# Editing a nanobody against Lepil_2774

The surface that this nanobody covers on Lepil_2774, a nucleoid-associated protein from Leptonema illini, is formed mainly by a glycine-rich loop and a neighbouring helix. The loop offers exposed backbone and ends at a methionine, while the helix mixes hydrophobic and charged side chains.

Target sequence: MSDMMKNLGNLKQQMGQLKETVEKITAEADAGGGMVKAVANGEGRLISLKLDPKLMNEKDREMAEDLIVTAINKAADKARKQAEKEMKSLMGIPGMDKLFR

Starting nanobody: EVQLVESGGGLVQPGGSLRLSCAASGYTFGPLWSGWYRQAPGKGREFVAAIEADGSTTYADSVKGRFTISRDNSKNTVYLQMNSLRAEDTAVYYCAAVYGDGGLRLYWGQGTQVTVSS

Predicted structure:
């Protein structure tokens, strides 16, 4: 087994660590002046959603739905941008060294 | 207590423009969130546009590129510039806002009629 096989094994382990890092990156966003708050991770998975009780009525249902979608999309976009920033740092040769300090 | 009053509605020809205003009274700070909804006869209330305190905006797909939401905090007023108006834009337009005055408080205006007709 050559250096090629060692390099493939190391790359696979590093890719697994990158995946775990991205999953742990989270971002929060709100909509409606804080009436809806959402948290998503770097993969875009929704982690949590919090609604202000004032939205819990029939009169405001459509507004609540609109604010929920807005907050989720903002949180997901924010988390993905943070993850992209982290990934760019990791893929740079000097940036990869910084993660092991 | 905050009161929201819409103005600027009226009758306009297809392709025309209107600017709606939503003036707030009874409070001296700007809203955390402001939005416009509309309701056509026999239909439910639908989202049009919104602006957060940080200036970020959201638009319904049906109005993107034609409508612009903005605000002037010095006048406690939120605007909706409506260009390239169509018959399907005919509705009562309502403004809404969220204020932080000892907790979050949501207010609605009474509405202003917009009619797009030849």

All structures and effects come from a computational model's assessment of the interface, not from measurement. Numbering is sequential along each chain and follows no antibody scheme.

At the start, binder L32, E52, V98 and L104 surround the target loop, from A31 to M35. Binder W33 spans loop and helix, touching target G32, M63 and L67. Binder Y37, F47, L106 and W108 lie against the region around target D60, M63 and D66. Each trial edits the best design so far, called the incumbent, and is compared with it.

## 1. L32P and L104Y

With L32P and L104Y, predicted binding is weaker. In the incumbent, binder L32 rests on target G33, while binder L104 covers target G34 and M35 and hydrogen-bonds through its backbone to K54. Proline restricts the CDR1 backbone and tyrosine adds bulk and a hydroxyl, but the variant cannot be placed reliably, so the cause is unresolved.

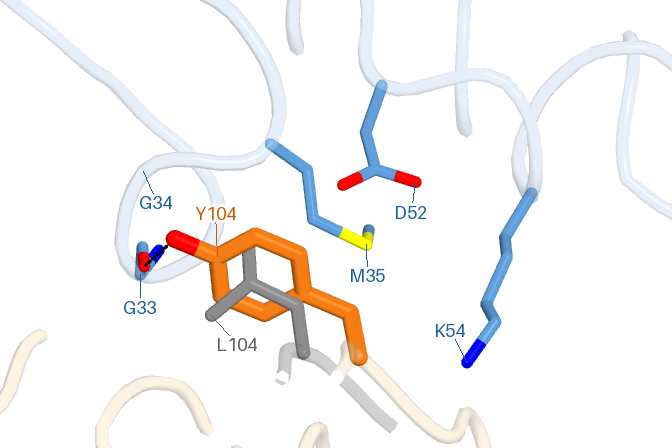
L104Y is shown near target G33, G34, M35 and K54, with the old side chain gray, the new one orange and target residues blue. Here and below, any dashes link polar atoms that lie close in one sampled model; the description keeps to bonds found in a majority of the models.

## 2. E52D and S56D

E52D and S56D make the design far less likely to bind, by the model. Binder E52 touches target A31 and hydrogen-bonds to the backbone of G32 and G33, whereas binder S56 has no consistent contact. The edits shorten one acid and add another beside binder D54. Lost reach or crowded negative charge may be responsible, though the variant's position is uncertain.

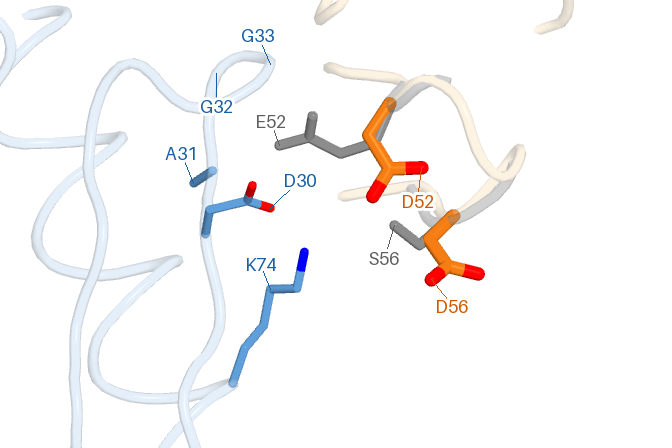
E52D and S56D are overlaid on the incumbent's pose near target A31, G32, G33 and K74.

## 3. L32I and L104I

The L32I and L104I variant is expected to be a weaker binder. Both leucines lie against the target loop, and no dependable contacts emerge for their replacements. Isoleucine is similarly hydrophobic but branches closer to the backbone, which suggests that shape matters at one or both positions.

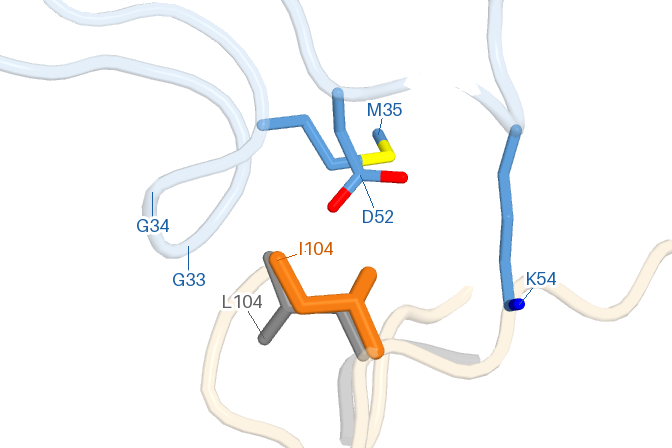
L104I appears beside target G34, M35 and K54.

## 4. V98I and Y107L

V98I and Y107L strengthen predicted binding, and both enter the incumbent. In CDR3, binder V98 touches only target M35, while the larger I98 also reaches target G32. Position 107 has no consistent contact before or after.

Elsewhere, binder framework residue R45 gains a salt bridge with target E62 and a hydrogen bond to the backbone of target K59. Fuller packing or an indirect shift of the framework could explain the gain, and neither edit can be credited alone.

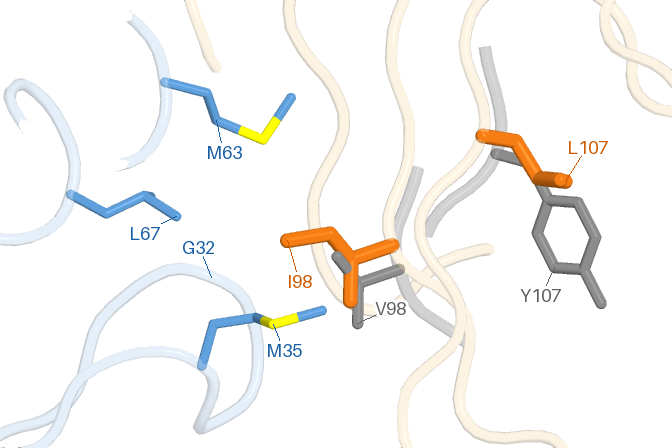
V98I and Y107L are shown with target G32, M35, M63 and L67.

## 5. E52R and L104I

Combining E52R with L104I gives much weaker predicted binding. In the incumbent, binder E52 hydrogen-bonds to the backbone of target G32, and binder L104 lies on target M35. The variant has no reliable placement. Arginine reverses the charge near target K74, a plausible penalty, but L104I also belongs to the weaker pair in trial 3.

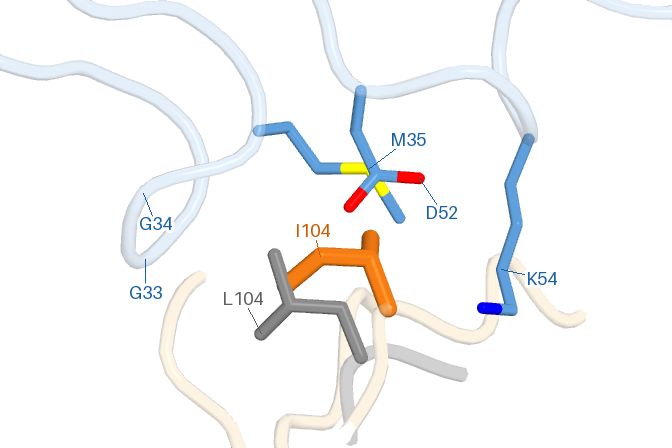
L104I is superimposed on the incumbent's pose beside target G34, M35 and K54.

## 6. E52R and L106S

By the model, E52R with L106S is far less likely to bind. Binder L106 sits among target M35, D60 and M63, and serine is probably too small and polar to fill the space between two methionines. The glutamate that bonds to the target loop is also gone, and the new contacts cannot be established.

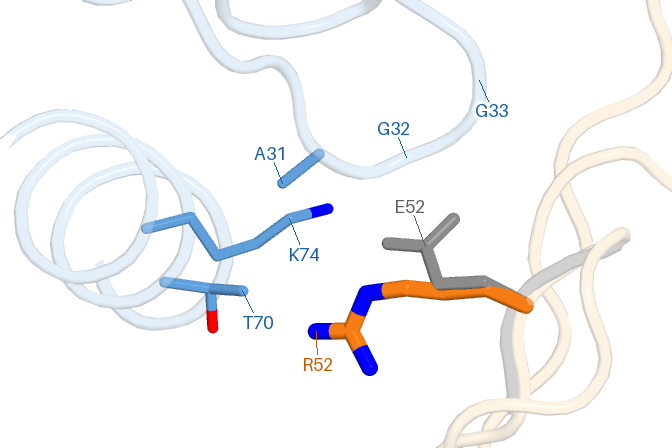
E52R is overlaid on the incumbent's pose near target G32, T70 and K74.

## 7. W33R and I98P

Predicted binding is much weaker after W33R and I98P. Binder W33 and I98 together cover target G32, M35, M63 and L67, a largely nonpolar patch. Arginine would bring a charge into it, and proline may distort the start of CDR3, although the model finds no convincing arrangement in which to check either idea.

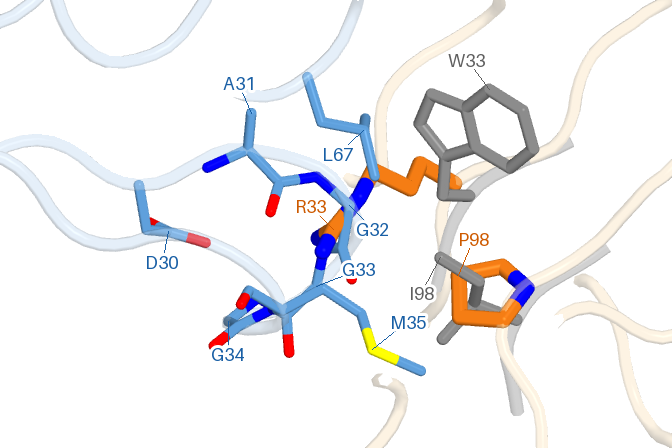
W33R and I98P are laid onto the incumbent's pose with target G32, M35 and L67.

## 8. E52L and L104I

E52L and L104I yield what is expected to be a far weaker binder. A leucine side chain cannot reproduce the hydrogen bond from binder E52 to target G32, and isoleucine may fit differently over target M35. The pose is uncertain, and because L104I again comes with another edit, its own cost is unknown.

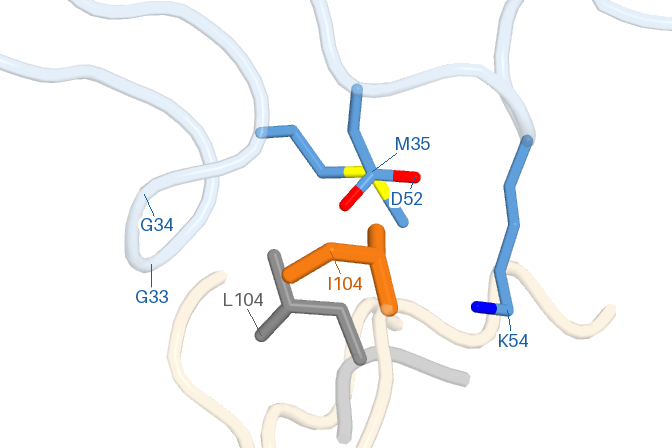
L104I is set on the incumbent's pose near target G33, M35 and D52.

## 9. E52L and L106V

Pairing E52L with L106V greatly weakens predicted binding. Valine keeps binder position 106 hydrophobic but has less reach toward target M35 and M63, while leucine again removes the polar link to target G32. Either loss could matter, and the modelled complex is too uncertain to distinguish them.

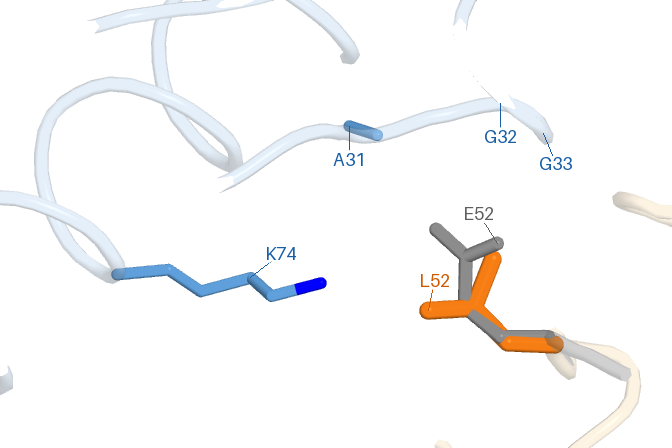
E52L is superimposed on the incumbent's pose beside target A31, G32 and K74.

## 10. W33N and E52N

With W33N and E52N, the model finds binding far less likely. Asparagine offers little of the surface that binder W33 lays on target M63 and L67. At binder position 52 it can still hydrogen-bond, but it lacks the length and charge of glutamate. No trustworthy pose shows which difference counts.

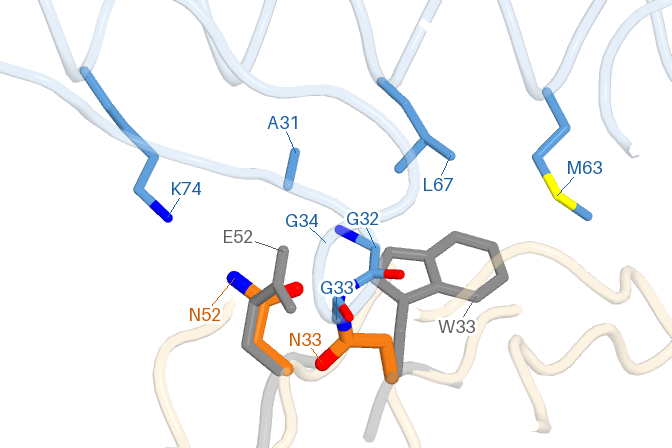
W33N and E52N are overlaid on the incumbent's pose with target G32, M63, L67 and K74.

## 11. E52Y and I98T

A much weaker binder is expected from E52Y and I98T. Both original residues meet target G32, and binder I98 also touches target M35. Tyrosine may be too bulky beside the loop, and threonine would put a hydroxyl into a nonpolar contact, but the variant's geometry is unsettled.

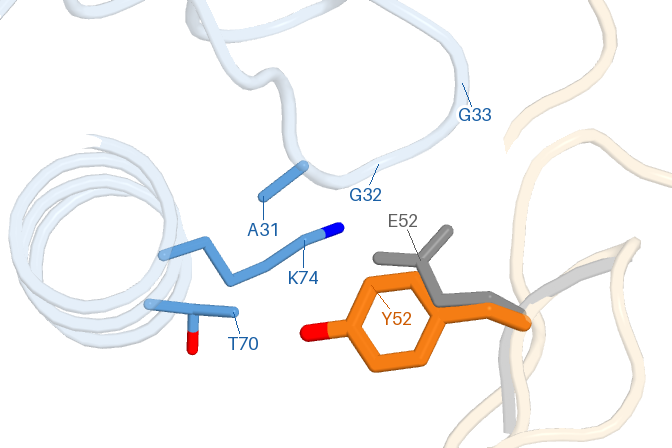
E52Y is laid onto the incumbent's pose near target A31, G32, T70 and K74.

## 12. L32I and I98Q

L32I together with I98Q leaves predicted binding far weaker. Binder L32 and I98 provide hydrophobic cover for target G33, G32 and M35, and their replacements cannot be located with confidence. The amide of glutamine is costly to bury without a hydrogen-bond partner, which may add to any effect of reshaping position 32.

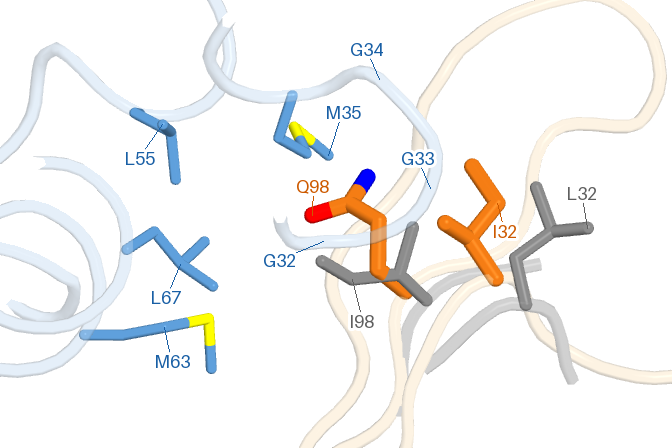
L32I and I98Q are set on the incumbent's pose beside target G32, G33 and M35.

## 13. W33H and I98V

W33H and I98V make the design more likely to bind, by the model. The new incumbent carries W33H and Y107L, with position 98 back to valine. Binder H33 gives up tryptophan's contacts with target G32 and M63, keeps L67, and both touches and hydrogen-bonds to target D66. Binder V98 retains target M35 but no longer reaches G32.

Nearby, binder L32 gains packing against target G32, binder R45 against target E62, and binder E52 against target T70, while binder Y37 loses its packing with target D66. A compact polar ring plausibly suits the boundary between an aspartate and a leucine, although the histidine is not tested alone.

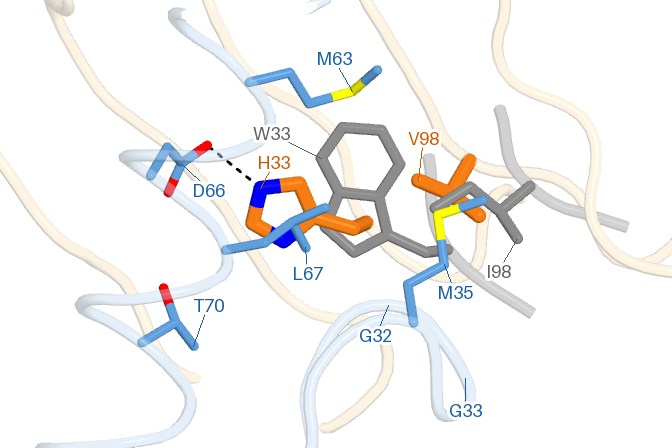
W33H and I98V are shown with target G32, M35, M63, D66 and L67.

## 14. E52Y and L104W

After E52Y and L104W, predicted binding is much weaker. Binder E52 now forms a salt bridge with target K74 alongside its contacts with A31, G32 and T70, and neutral tyrosine cannot replace that pairing. Tryptophan may also be too large for the site over target G33 and M35, though no reliable pose confirms this.

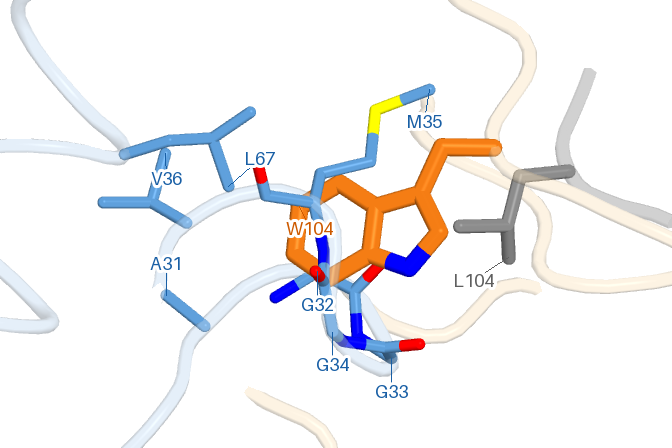
L104W is overlaid on the incumbent's pose near target G33, G34 and M35.

## 15. A50Y and E52S

The design carrying A50Y and E52S is expected to be a far weaker binder. Binder A50 only grazes target D66, and there may be no room for a ring there. Serine at binder position 52 removes the charge that pairs with target K74. Both explanations are tentative because the variant's placement is unclear.

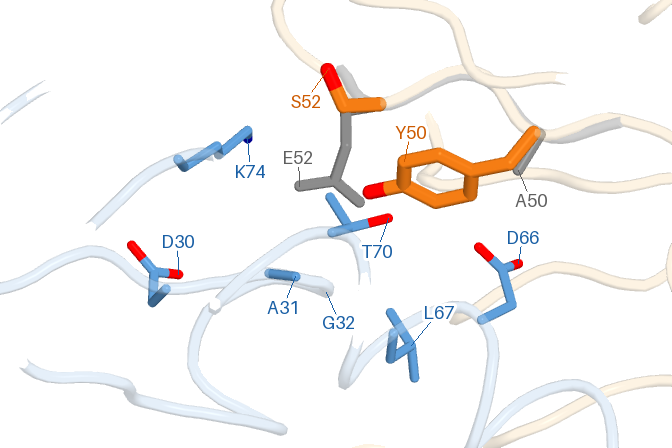
A50Y and E52S are superimposed on the incumbent's pose with target G32, D66, T70 and K74.

## 16. S56Y and L104F

With S56Y and L104F, predicted binding is stronger, and both edits are carried forward. Binder S56 scarcely reaches target K74, whereas Y56 lies along target T70 and K74 and hydrogen-bonds to D77. Binder F104 keeps leucine's contacts with target G33, M35 and K54 and adds target G34 and D52.

Binder T58 also gains a hydrogen bond to target T70, and binder Y37 again rests on target D66. A flat phenyl ring plausibly suits the exposed glycine backbone, while tyrosine extends coverage of the helix. Their separate contributions are unknown.

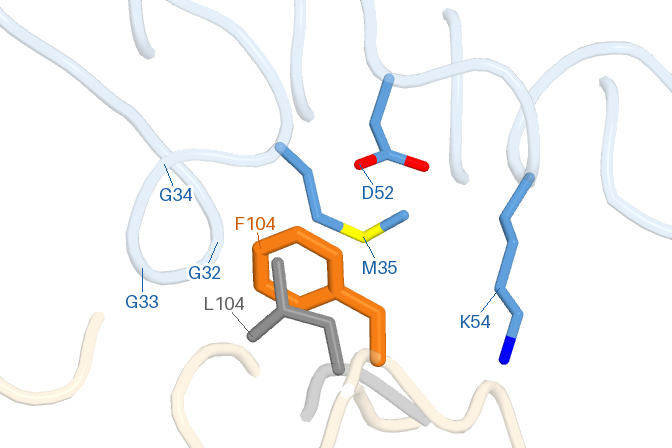
L104F appears beside target G33, G34, M35, D52 and K54.

## 17. A96V and L106T

A96V and L106T leave the design far less likely to bind, according to the model. Binder V96 turns a marginal contact with target M63 into packing, and binder V98 now touches that methionine too. Binder T106 keeps target M63 and hydrogen-bonds to D60, but loses M35.

Meanwhile, binder Y37 loses its packing against target E62 and M63, and binder R45 loses its hydrogen bond to target K59. The new contacts apparently fail to make up for disturbed packing around the two methionines.

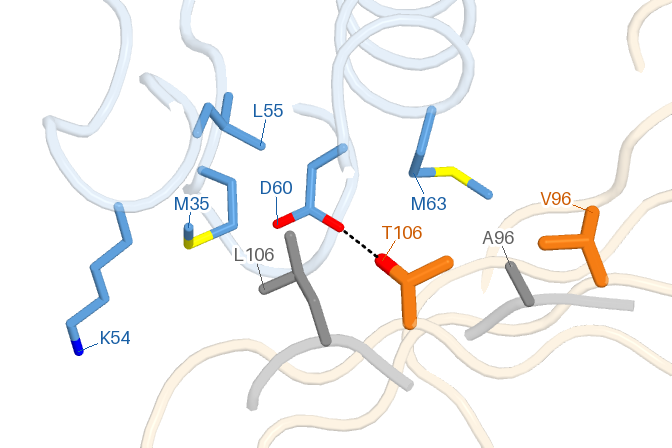
A96V and L106T are shown with target M35, D60 and M63.

## 18. H33F and Y56R

H33F with Y56R sharply weakens predicted binding. Binder F33 touches target M63 and L67 but cannot make histidine's hydrogen bond to D66. Binder R56 retains only the contact with target K74, which brings like charges together, and binder E52 and T58 both lose contacts with target T70. The loss of polar links along the helix is a likely explanation.

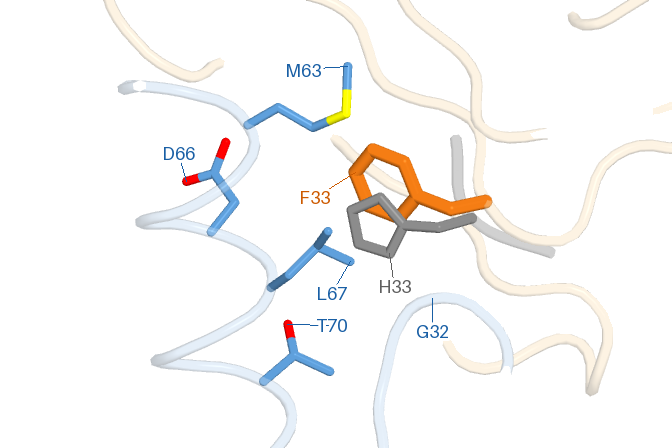
H33F appears near target M63, D66, L67 and T70.

## 19. E52D and Y56A

E52D and Y56A leave predicted binding about the same, and the incumbent stays. Binder D52 reproduces the glutamate's contacts, including the hydrogen bond to target G32 and the salt bridge with K74. Binder A56 loses target T70 and D77 and only brushes K74.

The tyrosine's contacts therefore seem dispensable, unless the two edits offset each other. Since aspartate is tolerated here, the loss in trial 2 may reflect S56D or the earlier sequence background.

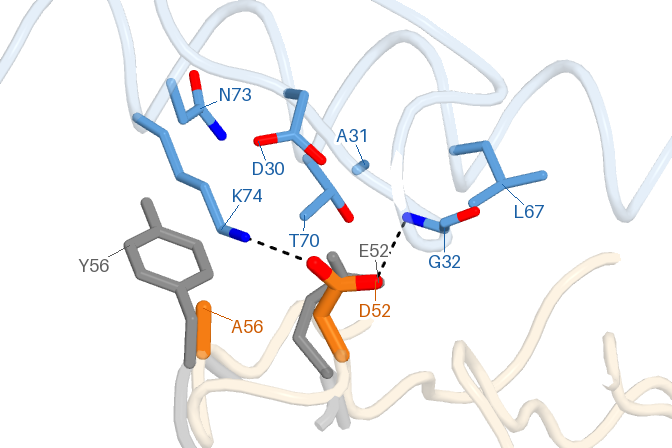
E52D and Y56A are shown with target A31, G32, T70 and K74.

## The resulting design

The best design overall comes from trial 16. It differs from the start by W33H, S56Y, L104F and Y107L, its predicted binding is far stronger, and its interface is modelled with confidence.

Final nanobody: EVQLVESGGGLVQPGGSLRLSCAASGYTFGPLHSGWYRQAPGKGREFVAAIEADGYTTYADSVKGRFTISRDNSKNTVYLQMNSLRAEDTAVYYCAAVYGDGGFRLLWGQGTQVTVSS

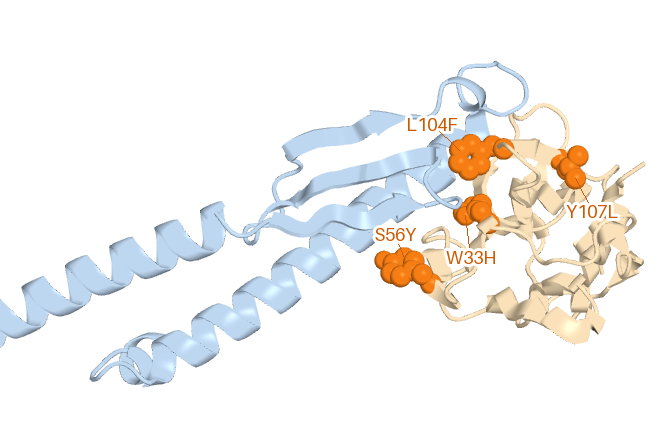
The whole final complex has the target in pale blue and the binder in pale orange, with side chains that differ from the start as orange spheres.

## What the target asks of a binder

Around the target's glycine loop and methionines, the predictions favor well-fitted hydrophobic side chains: leucine at binder positions 32 and 106, valine or isoleucine at 98, and phenylalanine at 104. Between loop and helix they favor an acid at binder position 52, where glutamate or, in the late background, aspartate links target G32 and K74. Binder D54 pairs with the same lysine.

Along the helix, the favored design has histidine at binder position 33, which joins binder Y37 in hydrogen-bonding to target D66. The framework contributes further, with binder F47 on target D66, binder R45 paired with target E62, and binder W108 against target D60 and M63. Tyrosine at binder position 56 adds contacts but appears optional.

Because every trial pairs two edits, the warnings apply to combinations. The predictions disfavor designs that remove the acid at binder position 52, shorten L106, put proline or a polar residue at 98, or place a charge at 56. They also disfavor the tested pairs with proline or isoleucine at 32, with arginine, asparagine or phenylalanine at 33, and with isoleucine, tyrosine or tryptophan at 104.